Side-chain replacements in a minibinder against a Streptomyces Mrr domain protein

Target, a type IV restriction endonuclease Mrr domain-containing protein from Streptomyces (possibly a single domain of it): MTIRDARDAVTVAALYLRWLGYLHTRSATLRPPSGVRITARGIVAQVEPSLRRTAPRDVECLWLSAMTEADETALACAFFSLAGYTDEARTRADALGVPLFTMDLTGTPQPVNSAADELIATGA

Starting binder, 94 residues: SKEDLRELKRKIHKFASQVFAASSGDVSPEQAEEQLKSLREVIEAFRKAARSYPRLAKRIVARLKKMALKSTKDPKLKEEFKRAFDELQKELSS

This is the structural model for those sequences.
Amino acid sequence: MTIRDARDAVTVAALYLRWLGYLHTRSATLRPPSGVRITARGIVAQVEPSLRRTAPRDVECLWLSAMTEADETALACAFFSLAGYTDEARTRADALGVPLFTMDLTGTPQPVNSAADELIATGA
Amino acid sequence: SKEDLRELKRKIHKFASQVFAASSGDVSPEQAEEQLKSLREVIEAFRKAARSYPRLAKRIVARLKKMALKSTKDPKLKEEFKRAFDELQKELSS
Repeated sequence: MTIRDARDAVTVAALYLRWLGYLHTRSATLRPPSGVRITARGIVAQVEPSLRRTAPRDVECLWLSAMTEADETALACAFFSLAGYTDEARTRADALGVPLFTMDLTGTPQPVNSAADELIATGA
Repeated sequence: SKEDLRELKRKIHKFASQVFAASSGDVSPEQAEEQLKSLREVIEAFRKAARSYPRLAKRIVARLKKMALKSTKDPKLKEEFKRAFDELQKELSS
């Protein structure tokens, strides 16, 4: 599958999450900061399908959502960005333990930090 | 109540944002004072939210403690954060 537009990026991310074992994905377009939020059992994720590099505030907002969404269960989280991340966003994600992914021409999300490697290794 | 949980989220966002803003350099006395004031507000919000959501509050405080300690290099401020979070965790476990 190749990524040709924002809809393809969200579809790829949702399928990837299902492959990792996070079932029942649902998506919703976010107000600023922009992007699409994906929720599934055990994870909340965000997809930035534009050419804008993901900023540290976007990472913080996702982290806060994951920390405060479930009643009694902490949610995993993941960020997927087509254009990648600013250096500050990568630093913030490493400090918070937020998995970061980019999407390449093959359509397979690629991990860009150790938190993403850990998410892949453990799954749902 | 759900109102208590929403207030807790708002207080956490304020505190976390202050910690993140200070993490790129040395923490000024003014920044440290703001962070400690916000932490006290977070602690009170945890106490209220824990009445309705005790297990969720325990998980959230553990994650917030980890973030605050990892993001704070000033040893005096780090120790104050650790002491405050440890005391709160003890209260939530009783």

The site comprises a helical surface of the target, including Glu60, Trp63, Leu64, Met67, Thr68, Arg92 and Leu96, and the loop from Ala70 to Leu75. The binder meets it with helices 1 and 3. All structures are computer models, and all binding effects are predicted from them rather than measured. Each trial is built on and compared with the parent sequence, meaning the best design up to that point. Replacements are always in the binder.

1. R59K replaces helix 3 Arg59, which grazes target Glu72 and Thr73. There is reason to expect that it makes binding stronger. Lys59 rests against target Leu75, and binder Ser23 gains a hydrogen bond to target Arg92. Lysine may fit this loop more easily while keeping the positive charge. R59K is carried forward.

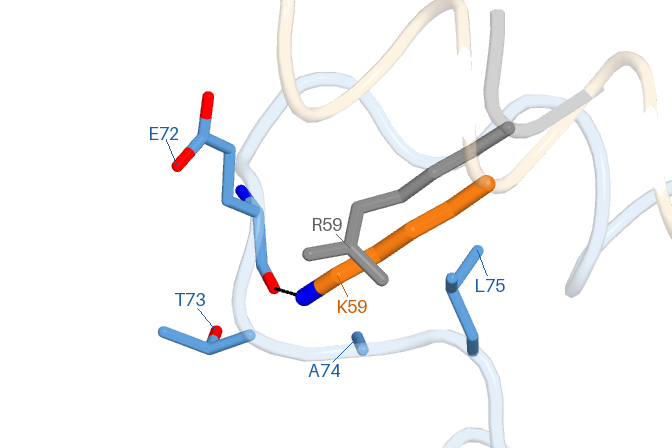
R59K near target Glu72, Thr73, Ala74 and Leu75, with the old side chain gray, the new one orange and target residues blue. Only one of the repeated predictions is pictured each time, with dashes for its possible hydrogen bonds; a bond that most other predictions lack is treated as absent in the text.

2. A16L enlarges helix 1 Ala16, which lightly contacts target Trp63 and Leu64. The prediction makes it a loser by a wide margin, and it is dropped. No reliable bound arrangement emerges, suggesting that leucine needs more room than the target helix leaves here.

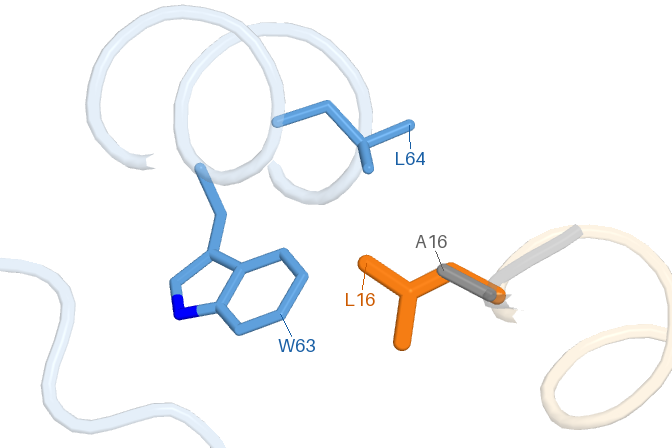
A16L laid onto the parent's pose, with target Trp63 and Leu64.

3. M67L replaces binder Met67, which lies on helix 3 against target Trp63 and Leu96. Relative to the parent sequence, computed binding is far worse, and methionine stays. The variant cannot be placed with confidence. Both residues are hydrophobic, so branched leucine probably lacks the reach or flexibility required.

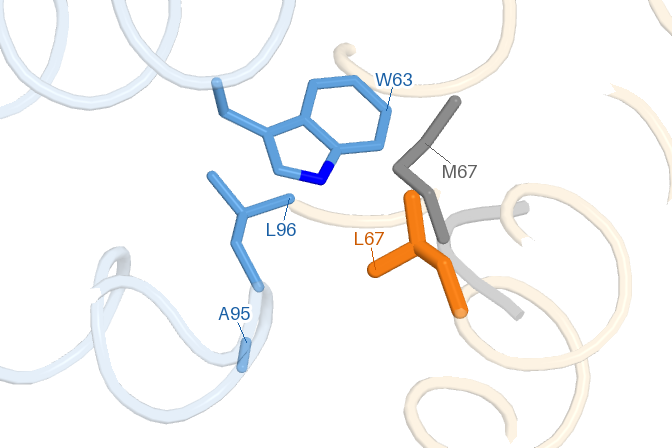
M67L with target Trp63, Ala95 and Leu96.

4. K70S shortens helix 3 Lys70, which only brushes target Ala95. In the model, this seems to help binding greatly. Ser70 makes marginal contact with target Arg92, Ala95 and Leu96, while binder Ser23 loses its bond to target Arg92 and binder Leu56 leaves target Glu72. These contacts do not explain the gain, although removing a positive charge near Arg92 may contribute. K70S joins R59K in the parent sequence.

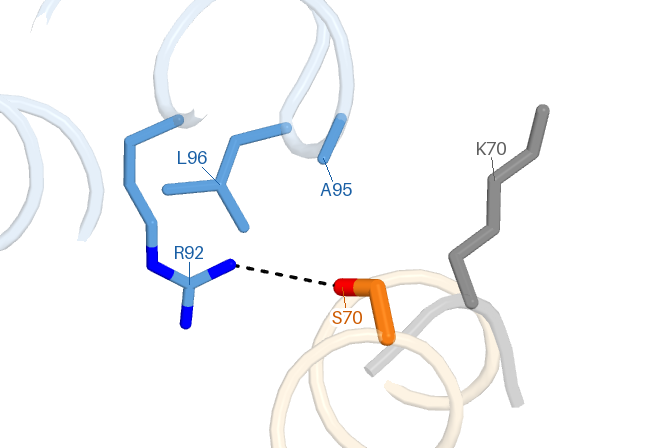
K70S with target Arg92, Ala95 and Leu96.

5. M67Y puts an aromatic ring where binder Met67 meets target Trp63 and Leu96. Binding is expected to be much weaker, and the replacement is discarded. As with leucine, there is no dependable pose, which suggests a space shaped for a slender, flexible chain.

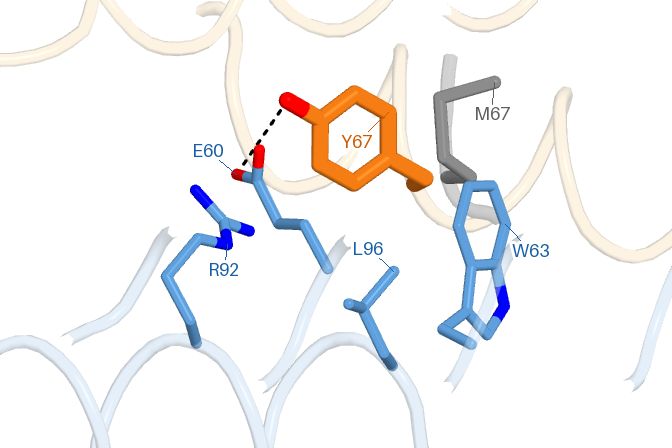
M67Y with target Glu60, Trp63, Arg92 and Leu96.

6. S71N replaces helix 3 Ser71, a hydrogen-bond partner of target Arg92. It counts as a predicted loss and is not kept. Asn71 only skims target Arg92, Ala95 and Leu96. Binder Ser23 regains its bond to Arg92, but binder His13 and Arg63 lose packing against target Thr68 and Leu75, respectively. The amide may unsettle the interface without replacing serine's bond.

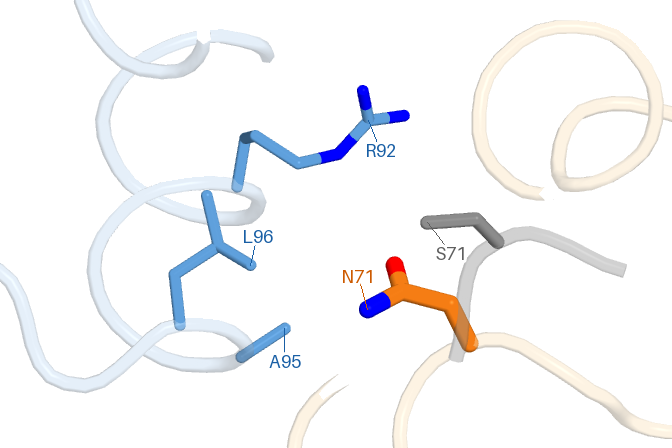
S71N with target Arg92, Ala95 and Leu96.

7. R63L replaces helix 3 Arg63, which lies against target Met67 and Leu75 and hydrogen-bonds to the Leu75 backbone. The computed comparison is a tie, and arginine stays. Leu63 keeps both packing partners without the bond, so nonpolar contact may supply much of this position's value.

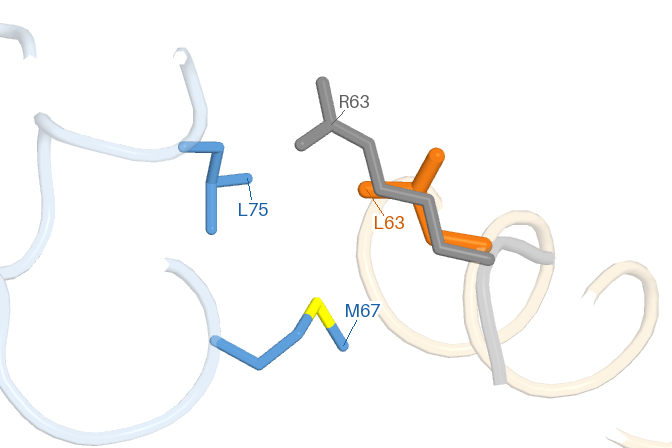
R63L with target Met67 and Leu75.

8. F20L replaces helix 1 Phe20, which sits against target Glu60 and Trp63. This seems not to matter for modelled binding, and the parent sequence stands. Leu20 meets the same residues, and binder Leu56 returns to target Glu72. An aromatic ring appears dispensable if hydrophobic bulk remains.

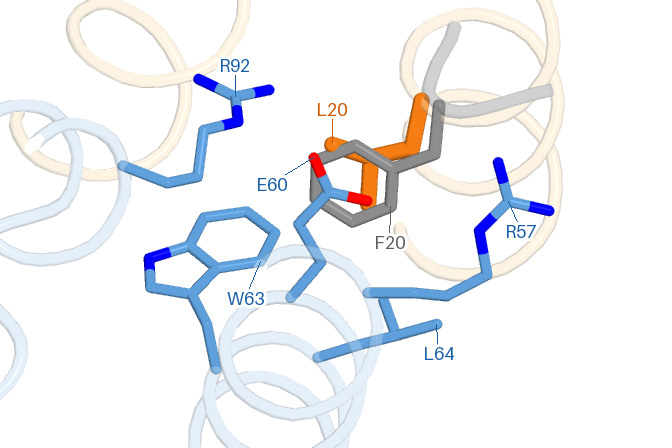
F20L with target Arg57, Glu60, Trp63, Leu64 and Arg92.

9. S17W and R63L are combined. Helix 1 Ser17 scarcely reaches target Leu64, while binder Arg63 contacts target Met67 and Leu75, including the latter's backbone. Weaker binding is expected, and neither is kept. Trp17 lies across target Arg57, Cys61 and Leu64, Leu63 keeps the packing but not the bond, and binder Ile60 gains contact with target Met67. Because R63L alone is neutral, tryptophan is the likely cause, perhaps through crowding.

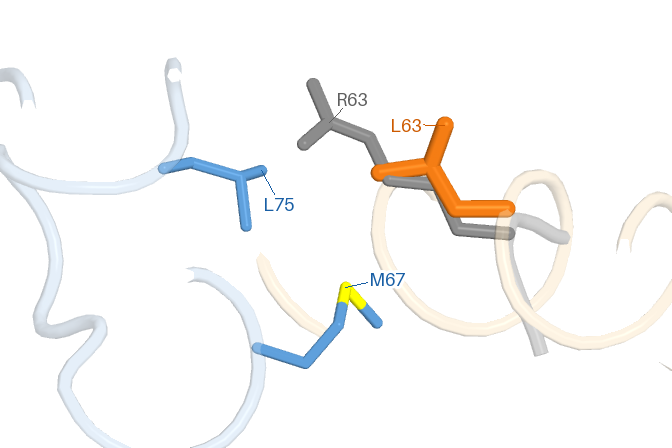
R63L, one of the paired replacements, with target Met67 and Leu75.

10. A21Y enlarges helix 1 Ala21, which grazes target Arg57. The prediction is best called neutral, and alanine stays. Tyr21 finds no consistent target partner, probably because it lies at the edge of the site.

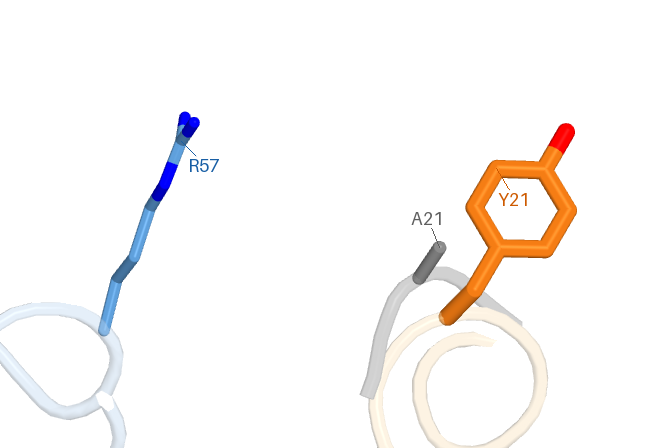
A21Y with target Arg57.

11. K9H replaces helix 1 Lys9, which rests on target Thr68 and Ala70 and hydrogen-bonds to the Ala70 backbone. Against the parent sequence, computed binding is equivalent, and K9H is not adopted. His9 bonds to the backbone of target Thr68 and Ala70 and lies against Thr68 and Glu69, apparently an even exchange.

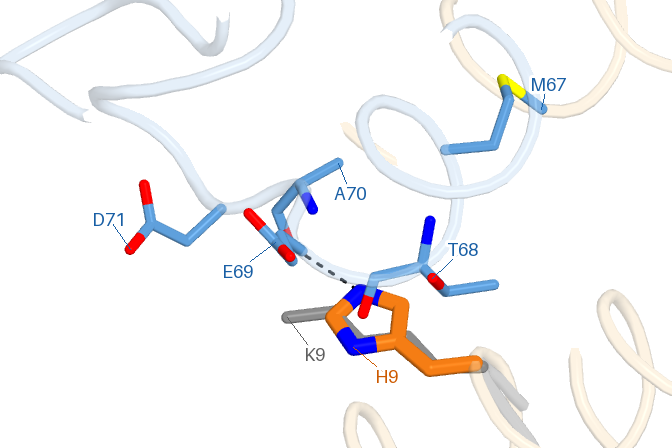
K9H with target residues Met67 through Asp71.

12. F20Y adds a hydroxyl to binder Phe20, beside target Glu60 and Trp63. This seems to hurt predicted binding severely, and it is set aside. Tyr20 keeps the same partners, so the contacts offer no explanation. One possibility is the cost of burying a polar group without a good hydrogen bond.

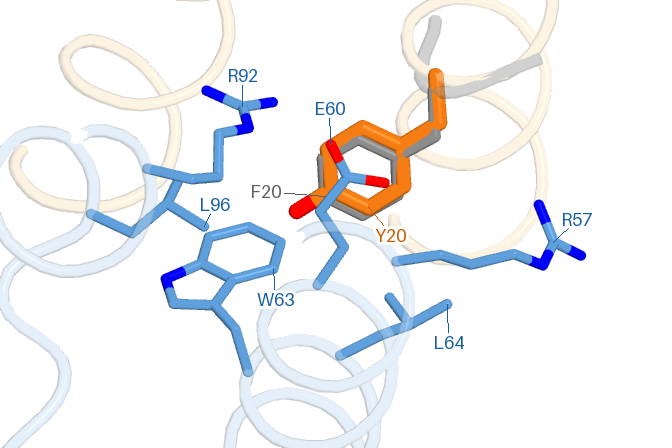
F20Y with target residues including Glu60, Trp63 and Leu96.

13. S24E replaces Ser24, a binder loop residue with no persistent target contact. Binding is expected to be neither stronger nor weaker, and serine stays. Glu24 forms a salt bridge with target Arg57, whose benefit may be offset by shedding water and restraining a flexible side chain.

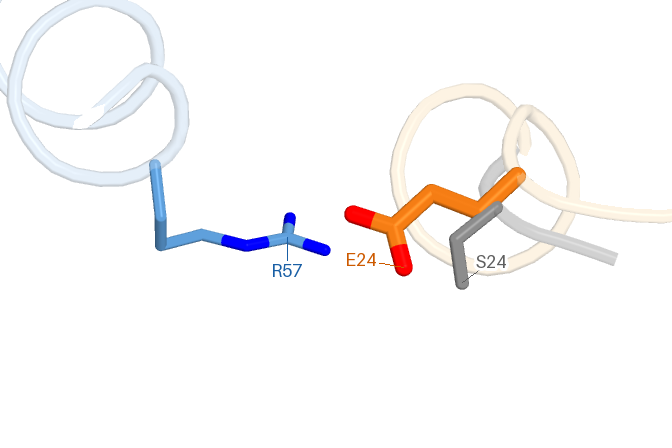
S24E with target Arg57.

14. S71E introduces an acid where binder Ser71 hydrogen-bonds to target Arg92. It ranks as a heavy predicted loss and is dropped. Glu71 lies along Arg92 and forms a salt bridge with it, and binder Leu56 regains target Glu72. These contacts do not account for the loss, which might reflect charge burial or repulsion from target Glu60.

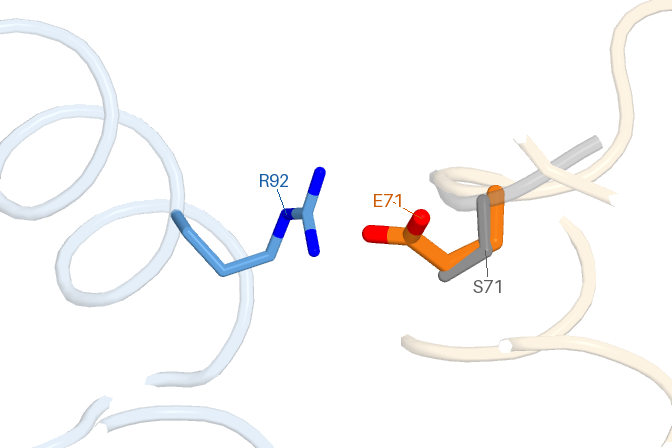
S71E with target Arg92.

15. F20R places a positive charge where binder Phe20 meets target Glu60 and Trp63. Computed binding falls far below that of the parent sequence, which is retained. No credible pose is found. Despite the nearby acid, the position appears to need a nonpolar residue.

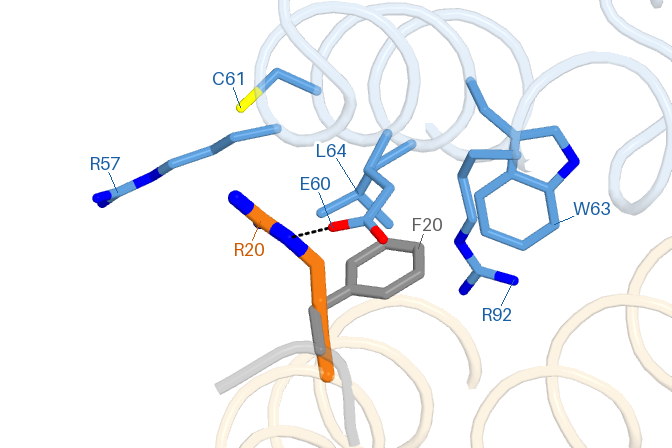
F20R with target residues including Arg57, Glu60, Trp63 and Arg92.

16. F20H substitutes an imidazole for the same binder ring against target Glu60 and Trp63. In the model, this seems very harmful to binding, and phenylalanine stays. The binder's placement is again uncertain. Since leucine is tolerated, polarity is a likelier cause than smaller size.

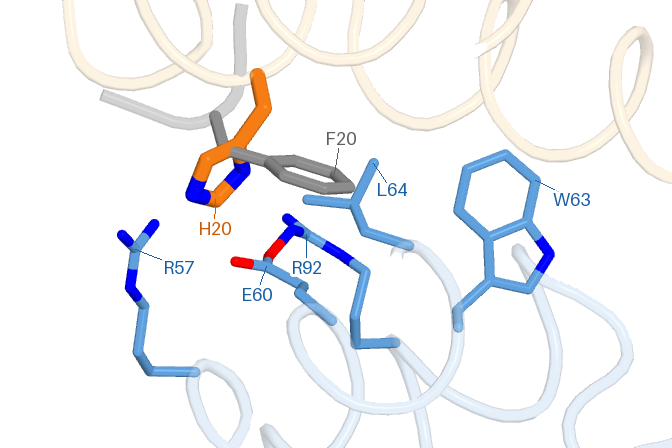
F20H with target Arg57, Glu60, Trp63, Leu64 and Arg92.

17. K9A and S71Y are combined. Binder Lys9 contacts target Thr68 and Ala70, and binder Ser71 bonds to target Arg92. There is reason to expect stronger binding, and both are carried forward. Ala9 keeps only Thr68, while Tyr71 hydrogen-bonds to target Glu60 and nestles against Glu60, Arg92 and Leu96. Binder Lys2 gains salt bridges to target Asp71 and Glu72, and binder Leu56 meets Glu72, although binder His13 and Arg63 lose packing against target Thr68 and Leu75. Tyrosine's mix of packing and hydrogen bonding plausibly helps, but neither replacement can be credited alone.

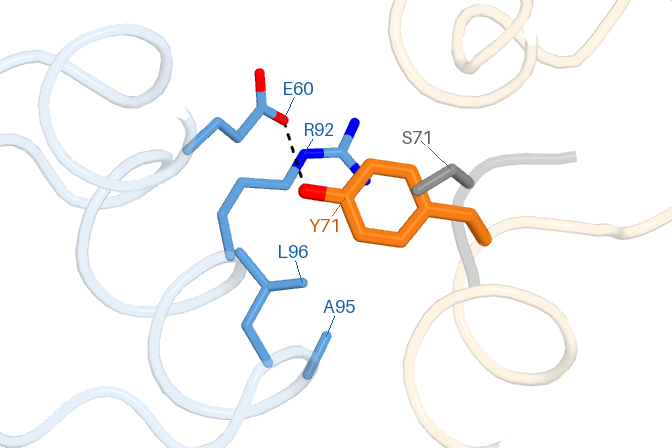
S71Y with target Glu60, Arg92, Ala95 and Leu96.

18. R63S and Y71S are combined. Binder Arg63 engages target Met67 and the Leu75 backbone, and binder Tyr71 engages target Glu60, Arg92 and Leu96. The pair is a predicted loser by a large margin and is not kept. Ser63 retains only Met67, and Ser71 only bonds to Arg92. Binder Lys2, Ile12 and Ala16 lose their respective contacts with target Glu72, Met67 and Trp63. Shrinking both side chains may loosen the whole interface, but their effects cannot be separated.

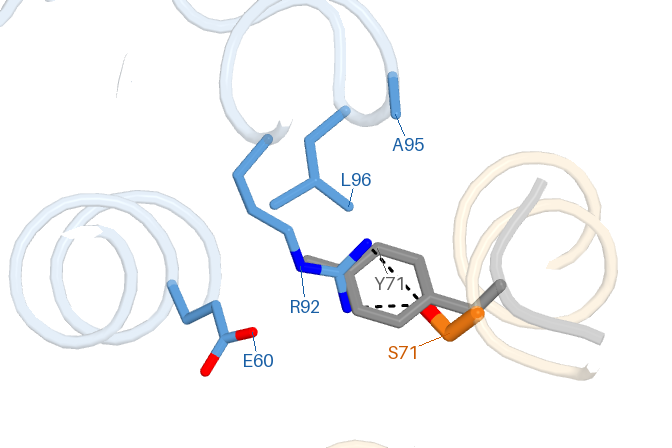
Y71S with target Glu60, Arg92, Ala95 and Leu96.

The best design overall comes from trial 17 and carries K9A, R59K, K70S and S71Y. Its interface is confidently modelled, and its predicted binding is far better than that of the start.

Final sequence: SKEDLRELARKIHKFASQVFAASSGDVSPEQAEEQLKSLREVIEAFRKAARSYPRLAKKIVARLKKMALSYTKDPKLKEEFKRAFDELQKELSS

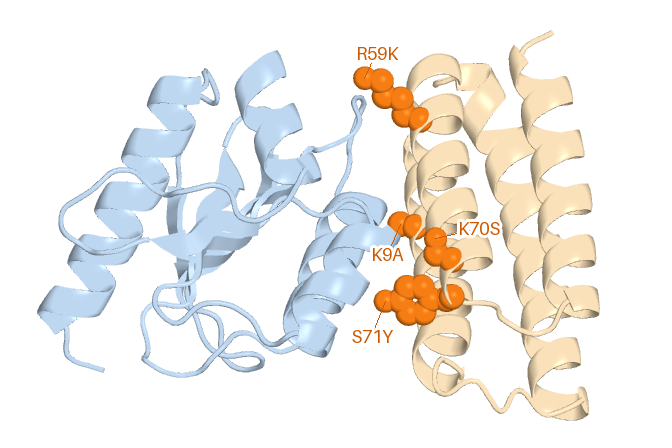
The final complex, with the target pale blue, the binder pale orange and side chains that differ from the start as orange spheres.

The predictions favor a closely fitted nonpolar core around target Trp63 and Leu96, with a small residue at binder position 16, phenylalanine or leucine at 20, and methionine at 67. Binder Ile12, Ile60, Arg63 and Leu64 surround target Met67, and leucine can also serve at 63. Along helix 3, the predictions prefer lysine at 59, serine at 70 and, together with alanine at 9, tyrosine at 71 reaching target Glu60. They disfavor bulk at binder positions 16 and probably 17, polar or charged groups at 20, leucine or tyrosine at 67, asparagine or glutamate at 71, and serine at both 63 and 71. An added salt bridge does not by itself ensure better predicted binding, and side-chain fit appears to count for more at this site.